# Shaping an antibody Fv against a DUF2958 domain

A glutamate on one of the target's helices offers its carboxylate to the first loop of the antibody's heavy chain. Beside it lie strands bearing aromatic, aliphatic and acidic side chains, and a loop containing arginine and glycine. The target is a DUF2958 domain-containing protein from Bacteroidota, and the sequence shown may be a single domain of it.

Target: MKLYTQAQYEQLIKNGQNRGKDHYPVIKLFMPGTGCTWLITELDPEEPDLAFGLCDLGMGFPELGYVSLDEISSVKTRWGLGVERDLHFEAKYPISVYASAARSRDCITEDDTILSRFLKKKPPGCTPS

Starting Fv: VH: QVQLQQSGADLVRPGASVKLSCTASGFPFTSFFMHWVKQRPEQGLEWIGRILMYNGKTKYAPKFQDKATLTADTSSNTAYLQLSSLTSEDTAVYYCGRGHGMRSWGQGTTLTVSS VL: DIVMTQSQKLMSTSVGDRVSITCKASQIVNTKVAWYQQKPGQSPKPLIYLASLRHTGVPDRFTGSGSGTDFTLTINNVQSDDLADYFCLQNLELPQTFGAGTKLELK

A model of the two together, with the target as the first chain:
């Protein structure tokens, strides 16, 4: 299964060239029938198999880190299903917001009610960013 | 929760080599970096290098390029730090740390290099 | 190499006070800064990652802030158990580099 489109690949590489910015997730990967979910923001331009993002393995410890796309693609469930890309995922927040919300829930959440609590807002009347 | 168990304290002679270990448990994939850090009272914390457990690819701080060798055994999820040509400057506590930003740390291994 | 400077080596405070420990990077590191607490005879314990996110089990009286080059760890309502060394780390570029540490003493 293709884990990304060409456009997503290009964005992931571009994000990887600007490390340290609080990027929005570009793709969501998951393993059907498990608790495994990955929200990926970057690919390493010099080693594009190496992805960075929010990793949740269904063990209660979602964390930011690296994952090998080859490794996660090599795994199958007992029903023969592998890692899939969520075709309907559209990130609404930067990865730091997803990470904070996931820490509070011990799993990745896409619930906007929860996510919005971790969004930094500028007070009215502050200088423009 | 991920736990990192390091090998026990070691006393070695100058000029020898030593191999320190760090075993990760509670994480079912090998797609993570294991970092190594040296701590001495006067020098603080110094990053030695990292290894990607999945494929053994390494990066080293320039200061440690000729001193340290990082290896990994994916079947046991164990990382190794080999230190060569030991001198008194290698006397330190050595930590392993897992993941980006070292969010899990081992308990440390005290290495003493003495004649 | 990116130098992380903790300008205060030692800080004295009282229970209940607010303390701010600073860390300055020699070049822009965006938000790729972590903070650690280390007590004598123990390994460093993670407090903060990505400049402002608390690690699991860290009390909310510990807050991290900053981006770019200037970072702050703030301890509100200091407790006697907060006696420790505090280190910043940048993990944007290799080699990763630590600040020299700030020792917090209680009066």
């Amino acid at each position: 299964m293709k884990l990304y489109t060409q456009a997503q690949y290009e964005q992931l590489i571009k994000n990887g060239q600007n490390r340290g910015k609080d990027h929005y997730p570009v793709i969501k990967l998951f393993m059907p029938g498990t608790g495994c979910t990955w929200l990926i923001t970057e690919l390493d331009p010099e080693e594009p198999d190496l992805a960075f993002g929010l990793c949740d393995l269904g063990m209660g410890f979602p964390e930011l880190g690296y994952v090998s796309l080859d490794e996660i693609s090599s795994v199958k469930t007992r029903w023969g299903l592998g890692v899939e890309r969520d075709l309907h995922f559209e990130a609404k927040y930067p990865i730091s917001v997803y990470a904070s919300a996931a820490r509070s829930r011990d799993c990745i959440t896409e619930d906007d009610t929860i996510l919005s609590r971790f969004l930094k807002k500028k007070p009215p009347g502050c200088t423009p960013s | 929760q991920v736990q990192l168990q390091q090998s026990g304290a070691d006393l070695v002679r100058p000029g020898a080599s030593v191999k320190l270990s760090c075993t990760a448990s509670g994480f079912p994939f090998t797609s993570f970096f294991m970092h190594w850090v040296k701590q001495r009272p006067e020098q603080g914390l110094e990053w030695i290098g990292r290894i990607l457990m999945y494929n053994g690819k390494t990066k080293y701080a320039p200061k440690f390029q000729d001193k340290a060798t990082l290896t990994a055994d994916t079947s046991s999820n164990t990382a190794y730090l080999q230190l060569s040509s030991l001198t008194s400057e290698d006397t330190a506590v050595y930590y392993c740390g897992r993941g980006h930003g070292m969010r899990s740390w081992g308990q440390g291994t005290t290495l003493t290099v003495s004649s | 190499d990116i130098v992380m400077t903790q300008s205060q080596k030692l800080m004295s405070t009282s229970v209940g006070d607010r303390v701010s420990i600073t860390c300055k990077a020699s070049q822009i590191v965006n938000t790729k800064v972590a903070w650690y607490q280390q007590k004598p005879g123990q390994s460093p314990k993670p407090l903060i990652y990505l400049a402002s996110l608390r690690h699991t089990g860290v009390p909310d009286r510990f807050t991290g802030s900053g981006s770019g080059t200037d970072f702050t760890l703030t301890i509100n309502n200091v407790q006697s158990d907060d006696l420790a060394d505090y280190f910043c780390l940048q993990n944007l570029e290799l080699p990763q580099t630590f600040g020299a540490g700030t020792k917090l003493e209680l009066k």

All structures and changes in binding described here come from computation, not experiment. Numbering runs sequentially along each chain, with no antibody scheme. Binder residues are marked heavy or light, and each step is compared with the running best.

## Around target Glu63 and Glu71

Step 1 combines heavy R98K with light L50I and E93L, and ranks worse. In the start, heavy Arg98 forms a salt bridge with target Glu63, light Leu50 rests against target Leu64, and light Glu93 grazes target Arg19. The variant has no reliable pose, so its contacts cannot identify the cause.

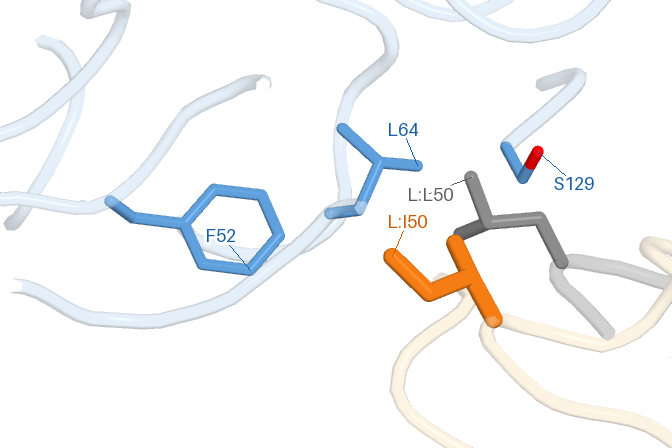
Light L50I near target Phe52 and Leu64, with the old side chain gray, the new one orange and target residues blue. In every panel, a dashed line is a polar contact in that particular model; some don't hold up in repeat predictions, and the text doesn't count them.

Step 2 pairs heavy R98K with heavy T30G, for a predicted loss. Heavy Thr30 hydrogen-bonds to target Glu71 through side chain and backbone, and glycine has no hydroxyl to offer. The pose is again uncertain. Lysine at heavy 98, common to both steps, may match Glu63 less well than arginine's broad guanidinium, but it is never tested alone.

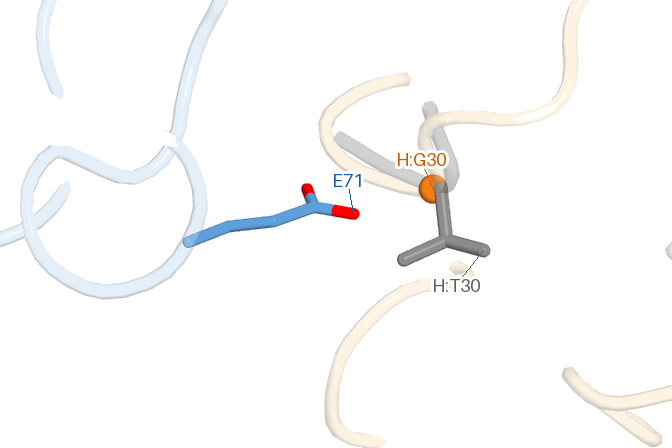
Heavy T30G beside target Glu71, with the variant laid onto the earlier pose.

Step 3, heavy S31R with light Y49N and H55Y, ranks worse. Heavy Ser31 fits against target Val67 and Ser68, hydrogen-bonding to the Ser68 backbone and to Glu71. Light Tyr49 lies on target Leu64, while light His55 only brushes target Arg103. No dependable pose emerges, though arginine may be too large for the serine's niche. The start remains the running best.

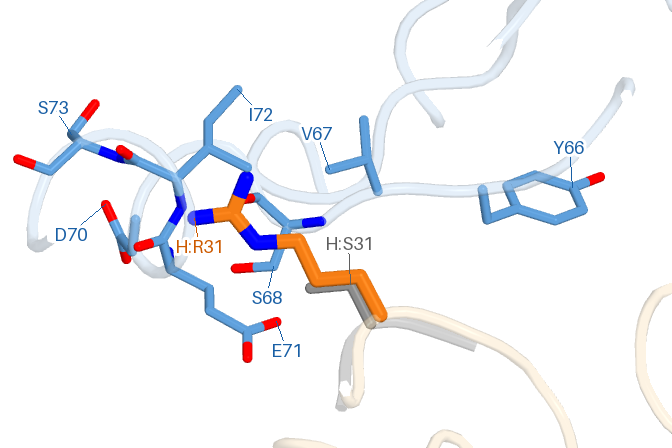
Heavy S31R among target Val67, Ser68 and Glu71, overlaid on the earlier pose.

## The light-chain loops and the heavy-chain rim

Step 4 makes light K32R and R54Q, and the result is a predicted gain. Light Lys32 simply lay against target Gly20. Arginine keeps that contact and adds a salt bridge to target Glu42, despite approaching the like charge of target Arg19. At light 54, in CDR-L2, an arginine that scarcely met target Arg103 becomes a glutamine that touches and hydrogen-bonds to it, plausibly easing repulsion. Light Glu93 also gains a salt bridge to Arg19. Both substitutions are carried forward.

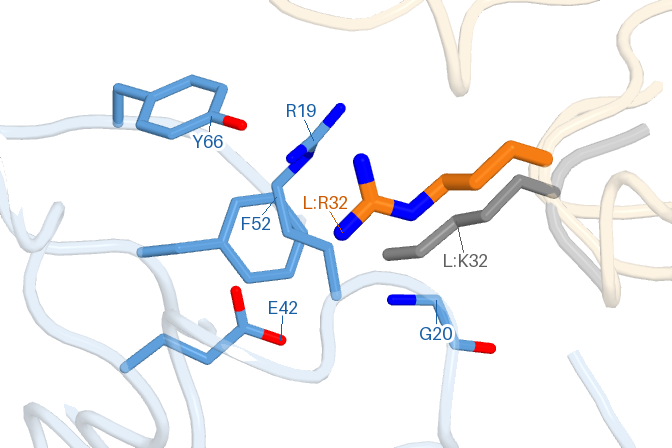
Light K32R with target Arg19, Gly20, Glu42, Phe52 and Tyr66.

Step 5, heavy F27I and Y54R, ranks far worse. The rings being replaced lie against the target, heavy Phe27 on Leu57 and heavy Tyr54 on Ser68. Losing their flat surfaces could matter, but the variant cannot be placed with confidence.

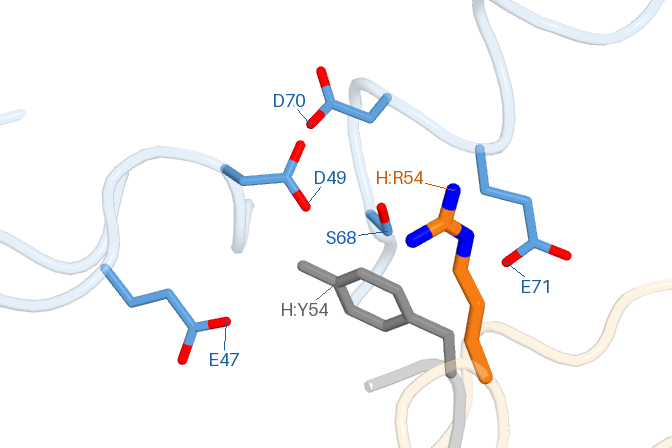
Heavy Y54R near target Glu47, Asp49, Ser68, Asp70 and Glu71.

In step 6, heavy P28E and T30I with light N30R bring a large predicted loss. Heavy Pro28 contacts target Leu57 and Met59, nonpolar company for a glutamate. Isoleucine removes the heavy Thr30 hydroxyl from target Glu71, and arginine replaces light Asn30, which hydrogen-bonds to the target Arg19 backbone. Without a trustworthy pose, any of these could be responsible.

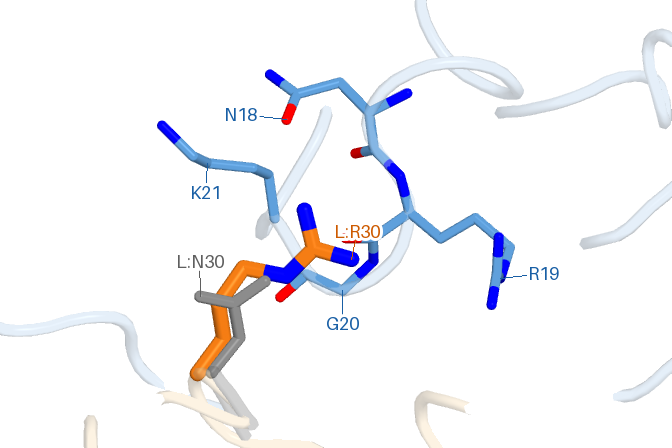
Light N30R beside target Asn18 through Lys21, overlaid on the earlier pose.

Step 7 tries heavy S31A with light N30H and T56L, and ranks worse. Alanine is small but lacks the hydroxyl that heavy Ser31 uses at target Ser68 and Glu71. Histidine alters the light Asn30 contact with target Arg19 and Gly20, whereas light Thr56 hardly reached target Phe61. The new pose is unresolved.

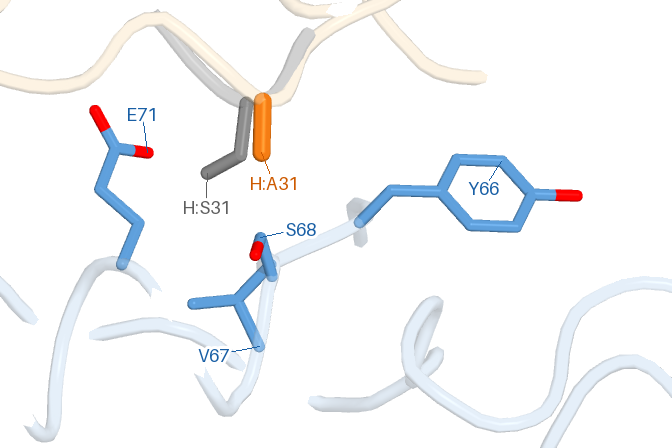
Heavy S31A with target Tyr66, Val67, Ser68 and Glu71.

Step 8, heavy S31N and N55L with light L50K, ranks far worse. Leucine cannot reproduce the hydrogen bond from heavy Asn55 to target Glu47, and lysine puts a charge where light Leu50 met target Leu64. There is no reliable pose. Larger, smaller and polar replacements for heavy Ser31 have now all accompanied losses, suggesting a need for both small size and a hydroxyl.

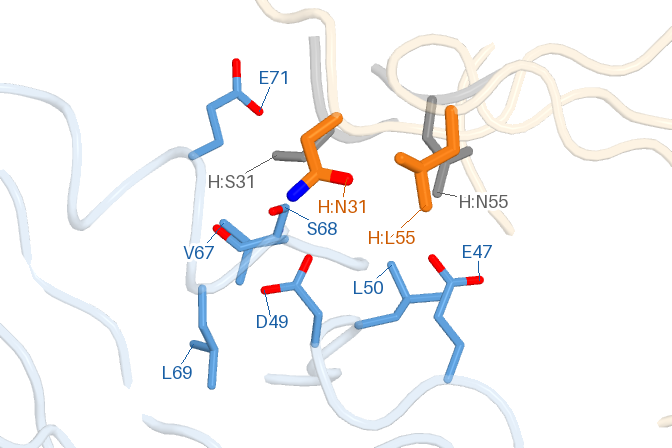
Heavy S31N and N55L near target Glu47, Ser68 and Glu71, overlaid on the earlier pose.

Step 9 introduces light T31L and Q96E, giving a large predicted gain. Light Thr31 only skimmed target Gly20. Leucine lies against target Asp22, and its main chain hydrogen-bonds to that of Gly20, so CDR-L1 appears to seat more closely on this loop. Light 96 has no persistent target contact before or after, although an indirect contribution is possible. Both substitutions join the running best.

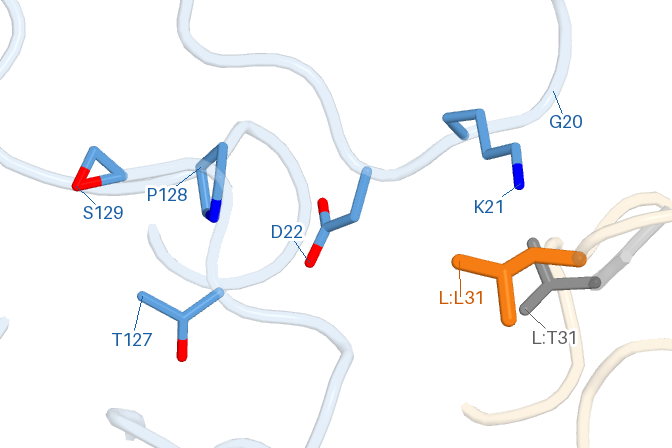
Light T31L alongside target Gly20, Lys21 and Asp22.

## CDR-H1 and the helix at target Glu71

Step 10, heavy F29Q and Y54N, ranks about the same. Heavy Phe29 touches target Trp38, Leu57, Glu71, Ile72 and Val75, of which glutamine retains only Leu57. Asparagine gives up the contacts of heavy Tyr54 with target Ser68 and Asp70 but hydrogen-bonds to Glu71. Heavy Phe27 leaves Leu57, and light Asp60 loses a salt bridge to target Arg103. Either the new bond compensates or those contacts contribute little. The running best is unchanged.

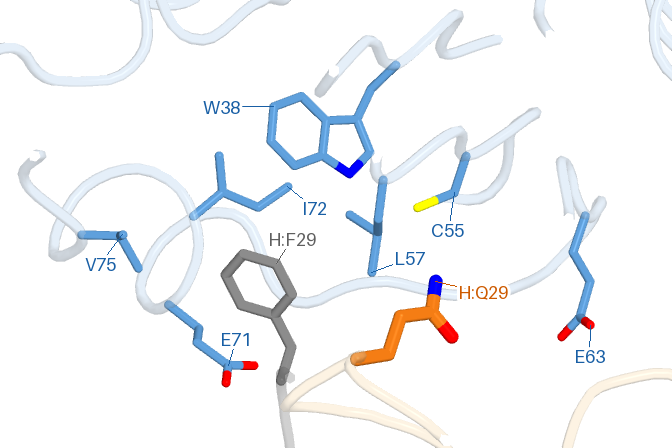
Heavy F29Q among target Trp38, Leu57, Glu71, Ile72 and Val75.

Step 11 combines heavy F29P and T30S with light Q54D, and ranks better. Heavy Pro29 and Ser30 only graze the target, surrendering the phenylalanine's packing and the threonine's hydrogen bonds to target Glu71. Light Asp54 keeps just a backbone hydrogen bond to target Arg103, and the light Asp60 salt bridge disappears. Heavy Tyr54 does gain a hydrogen bond to target Asp70, but the contacts do not readily explain the improvement. Proline may stiffen the loop in a useful shape. All three substitutions are kept.

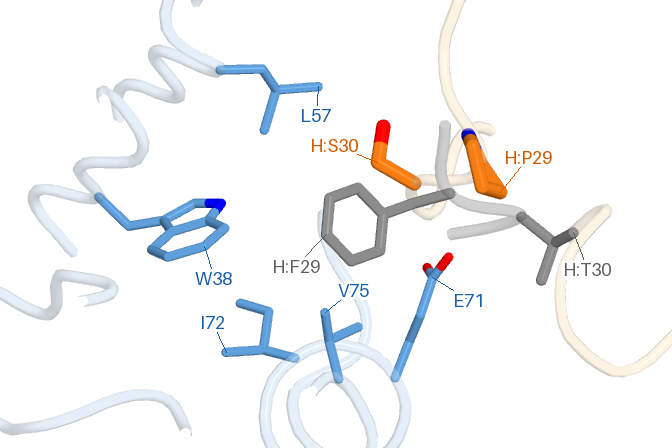
Heavy F29P and T30S near target Trp38, Leu57 and Glu71.

## The central strands and the loop at target Gly20

With heavy R98F and light L31R, step 12 produces a large predicted loss. Light Arg31 preserves the leucine's contacts with target Gly20 and Asp22. Heavy Phe98, however, makes no lasting target contact, and its predecessor's salt bridge to target Glu63 is gone. That missing charge pair is the likelier cause.

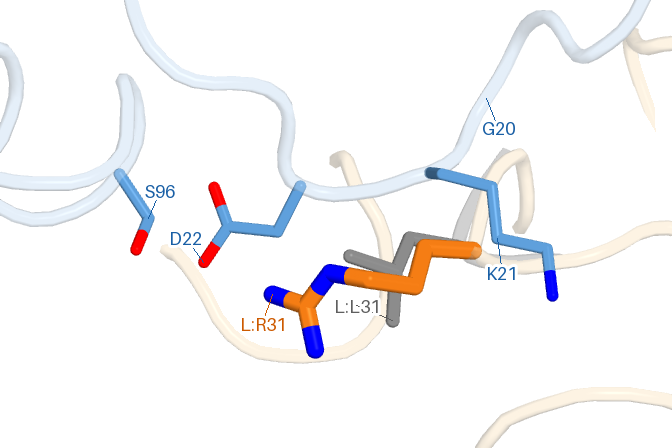
Light L31R beside target Gly20, Lys21 and Asp22.

Step 13, light R32A and Y49F, ranks worse. In the running best, light Arg32 lies against target Gly20 and Phe52, pairs with Glu42 and hydrogen-bonds to Tyr66. Alanine barely reaches Gly20. Light Phe49 still contacts target Leu64, which points to the truncated arginine. Heavy Tyr54 also loses its bond to target Asp70, and heavy His100 its contact with target Gly65.

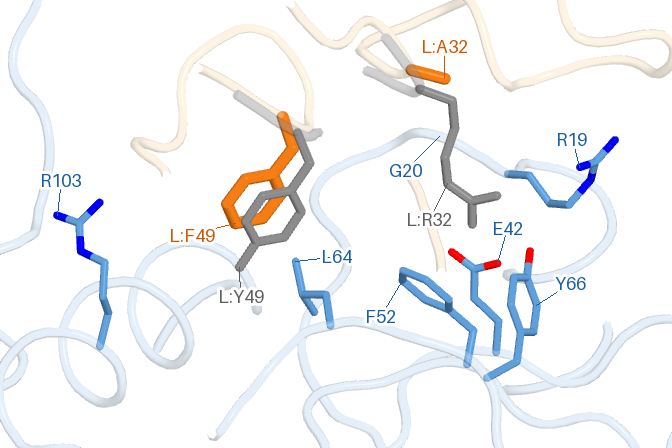
Light R32A and Y49F with target Gly20, Glu42, Phe52, Leu64 and Tyr66.

Step 14 makes heavy F33Y, Y54R and R103K, and ranks far worse. Heavy Tyr33 rests on target Leu50 and Tyr66 as phenylalanine did. Heavy Arg54 forms no salt bridge despite its acidic surroundings, and forfeits the tyrosine's contacts with target Asp70 and Glu71. Heavy Lys103 trades arginine's salt bridge to target Glu63 for a hydrogen bond to the target Leu64 backbone. Heavy Ser31 also loses its bond to target Ser68. Charge alone seems insufficient without the appropriate geometry.

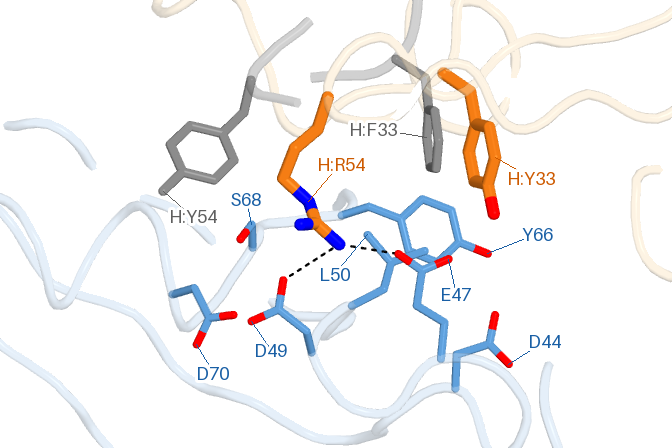
Heavy Y54R and F33Y near target Asp49, Leu50, Tyr66, Ser68 and Asp70.

Heavy G26W with light L31F and R32H, in step 15, gives a predicted loss. Tryptophan adds contact with target Met59 and Phe61 where glycine had none. Light Phe31 spreads over target Gly20 to Asp22 but lacks the main-chain hydrogen bond. Light His32 bonds to the target Arg19 backbone, abandoning Glu42, Phe52 and Tyr66, while light Asn30 loses its own bond to Arg19. The added aromatic surface apparently cannot repay these losses.

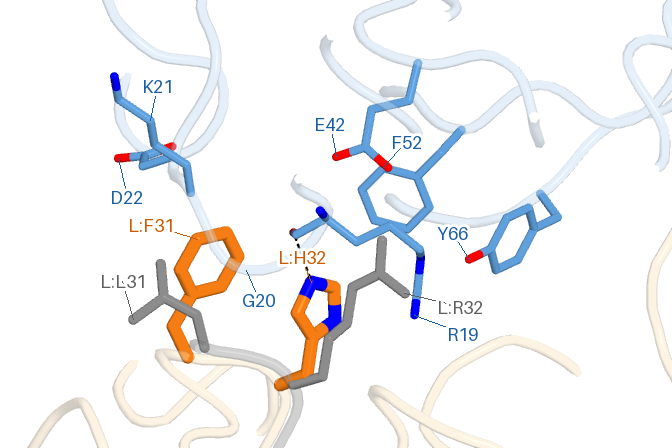
Light R32H and L31F with target Arg19 through Asp22, Glu42, Phe52 and Tyr66.

Step 16, light N30K and R32W, ranks far worse. Lysine retains the bond to the target Arg19 backbone and adds one to Asn18. Tryptophan contacts target Gly20, Phe52 and Tyr66 and bonds to the Gly20 backbone, but cannot form a salt bridge with Glu42. The pose shifts and light Leu31 loses its hold on Gly20 and Asp22, suggesting that bulk cannot stand in for arginine here.

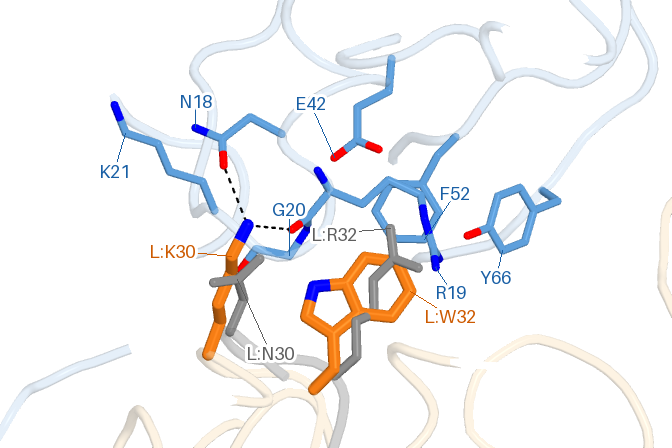
Light R32W and N30K with target Asn18, Arg19, Gly20, Glu42, Phe52 and Tyr66.

## What the target wants

The overall best is the design from step 11, which ranks far better than the start and has a confidently modelled interface. It carries heavy F29P and T30S, and light T31L, K32R, R54D and Q96E.

Final Fv: VH: QVQLQQSGADLVRPGASVKLSCTASGFPPSSFFMHWVKQRPEQGLEWIGRILMYNGKTKYAPKFQDKATLTADTSSNTAYLQLSSLTSEDTAVYYCGRGHGMRSWGQGTTLTVSS VL: DIVMTQSQKLMSTSVGDRVSITCKASQIVNLRVAWYQQKPGQSPKPLIYLASLDHTGVPDRFTGSGSGTDFTLTINNVQSDDLADYFCLQNLELPETFGAGTKLELK

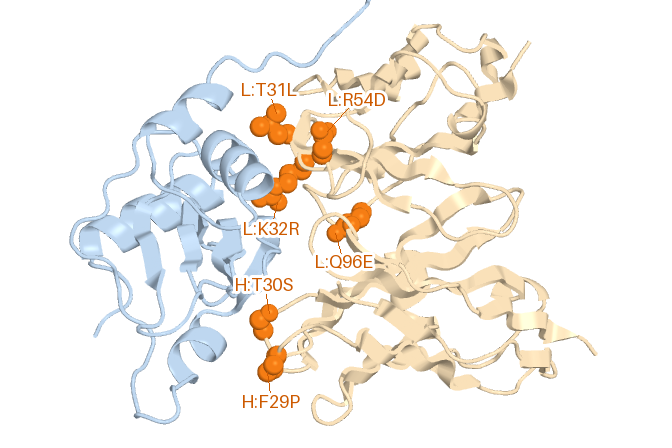
The final complex, with the target pale blue, the binder pale orange and side chains that differ from the start as orange spheres.

The predictions favor arginines facing the target's acidic strand residues: light 32 at Glu42, where it also meets Phe52 and Tyr66, and heavy 98 and 103 at Glu63. They favor a small hydroxyl-bearing serine at heavy 31, between target Ser68 and Glu71. At the target loop from Arg19 to Asp22, the preferred arrangement is backbone hydrogen bonding from light Asn30, Leu31 and Leu92, with light Glu93 paired to Arg19.

Around these, the best model places heavy Phe27 on target Leu57, heavy Phe33 on target Leu50 and Tyr66, heavy Tyr54 at target Asp70, and light Tyr49 on target Leu64. Heavy 29 does not appear to need a large hydrophobic group, and light 54 is neutral or acidic near target Arg103 in the better designs.

Because substitutions came in groups, these preferences are inferences. The predictions argue against replacing the three arginines, even with lysine, against altering heavy Ser31 or putting arginine at heavy 54, and against aromatic bulk in CDR-L1 that costs its backbone bond to target Gly20.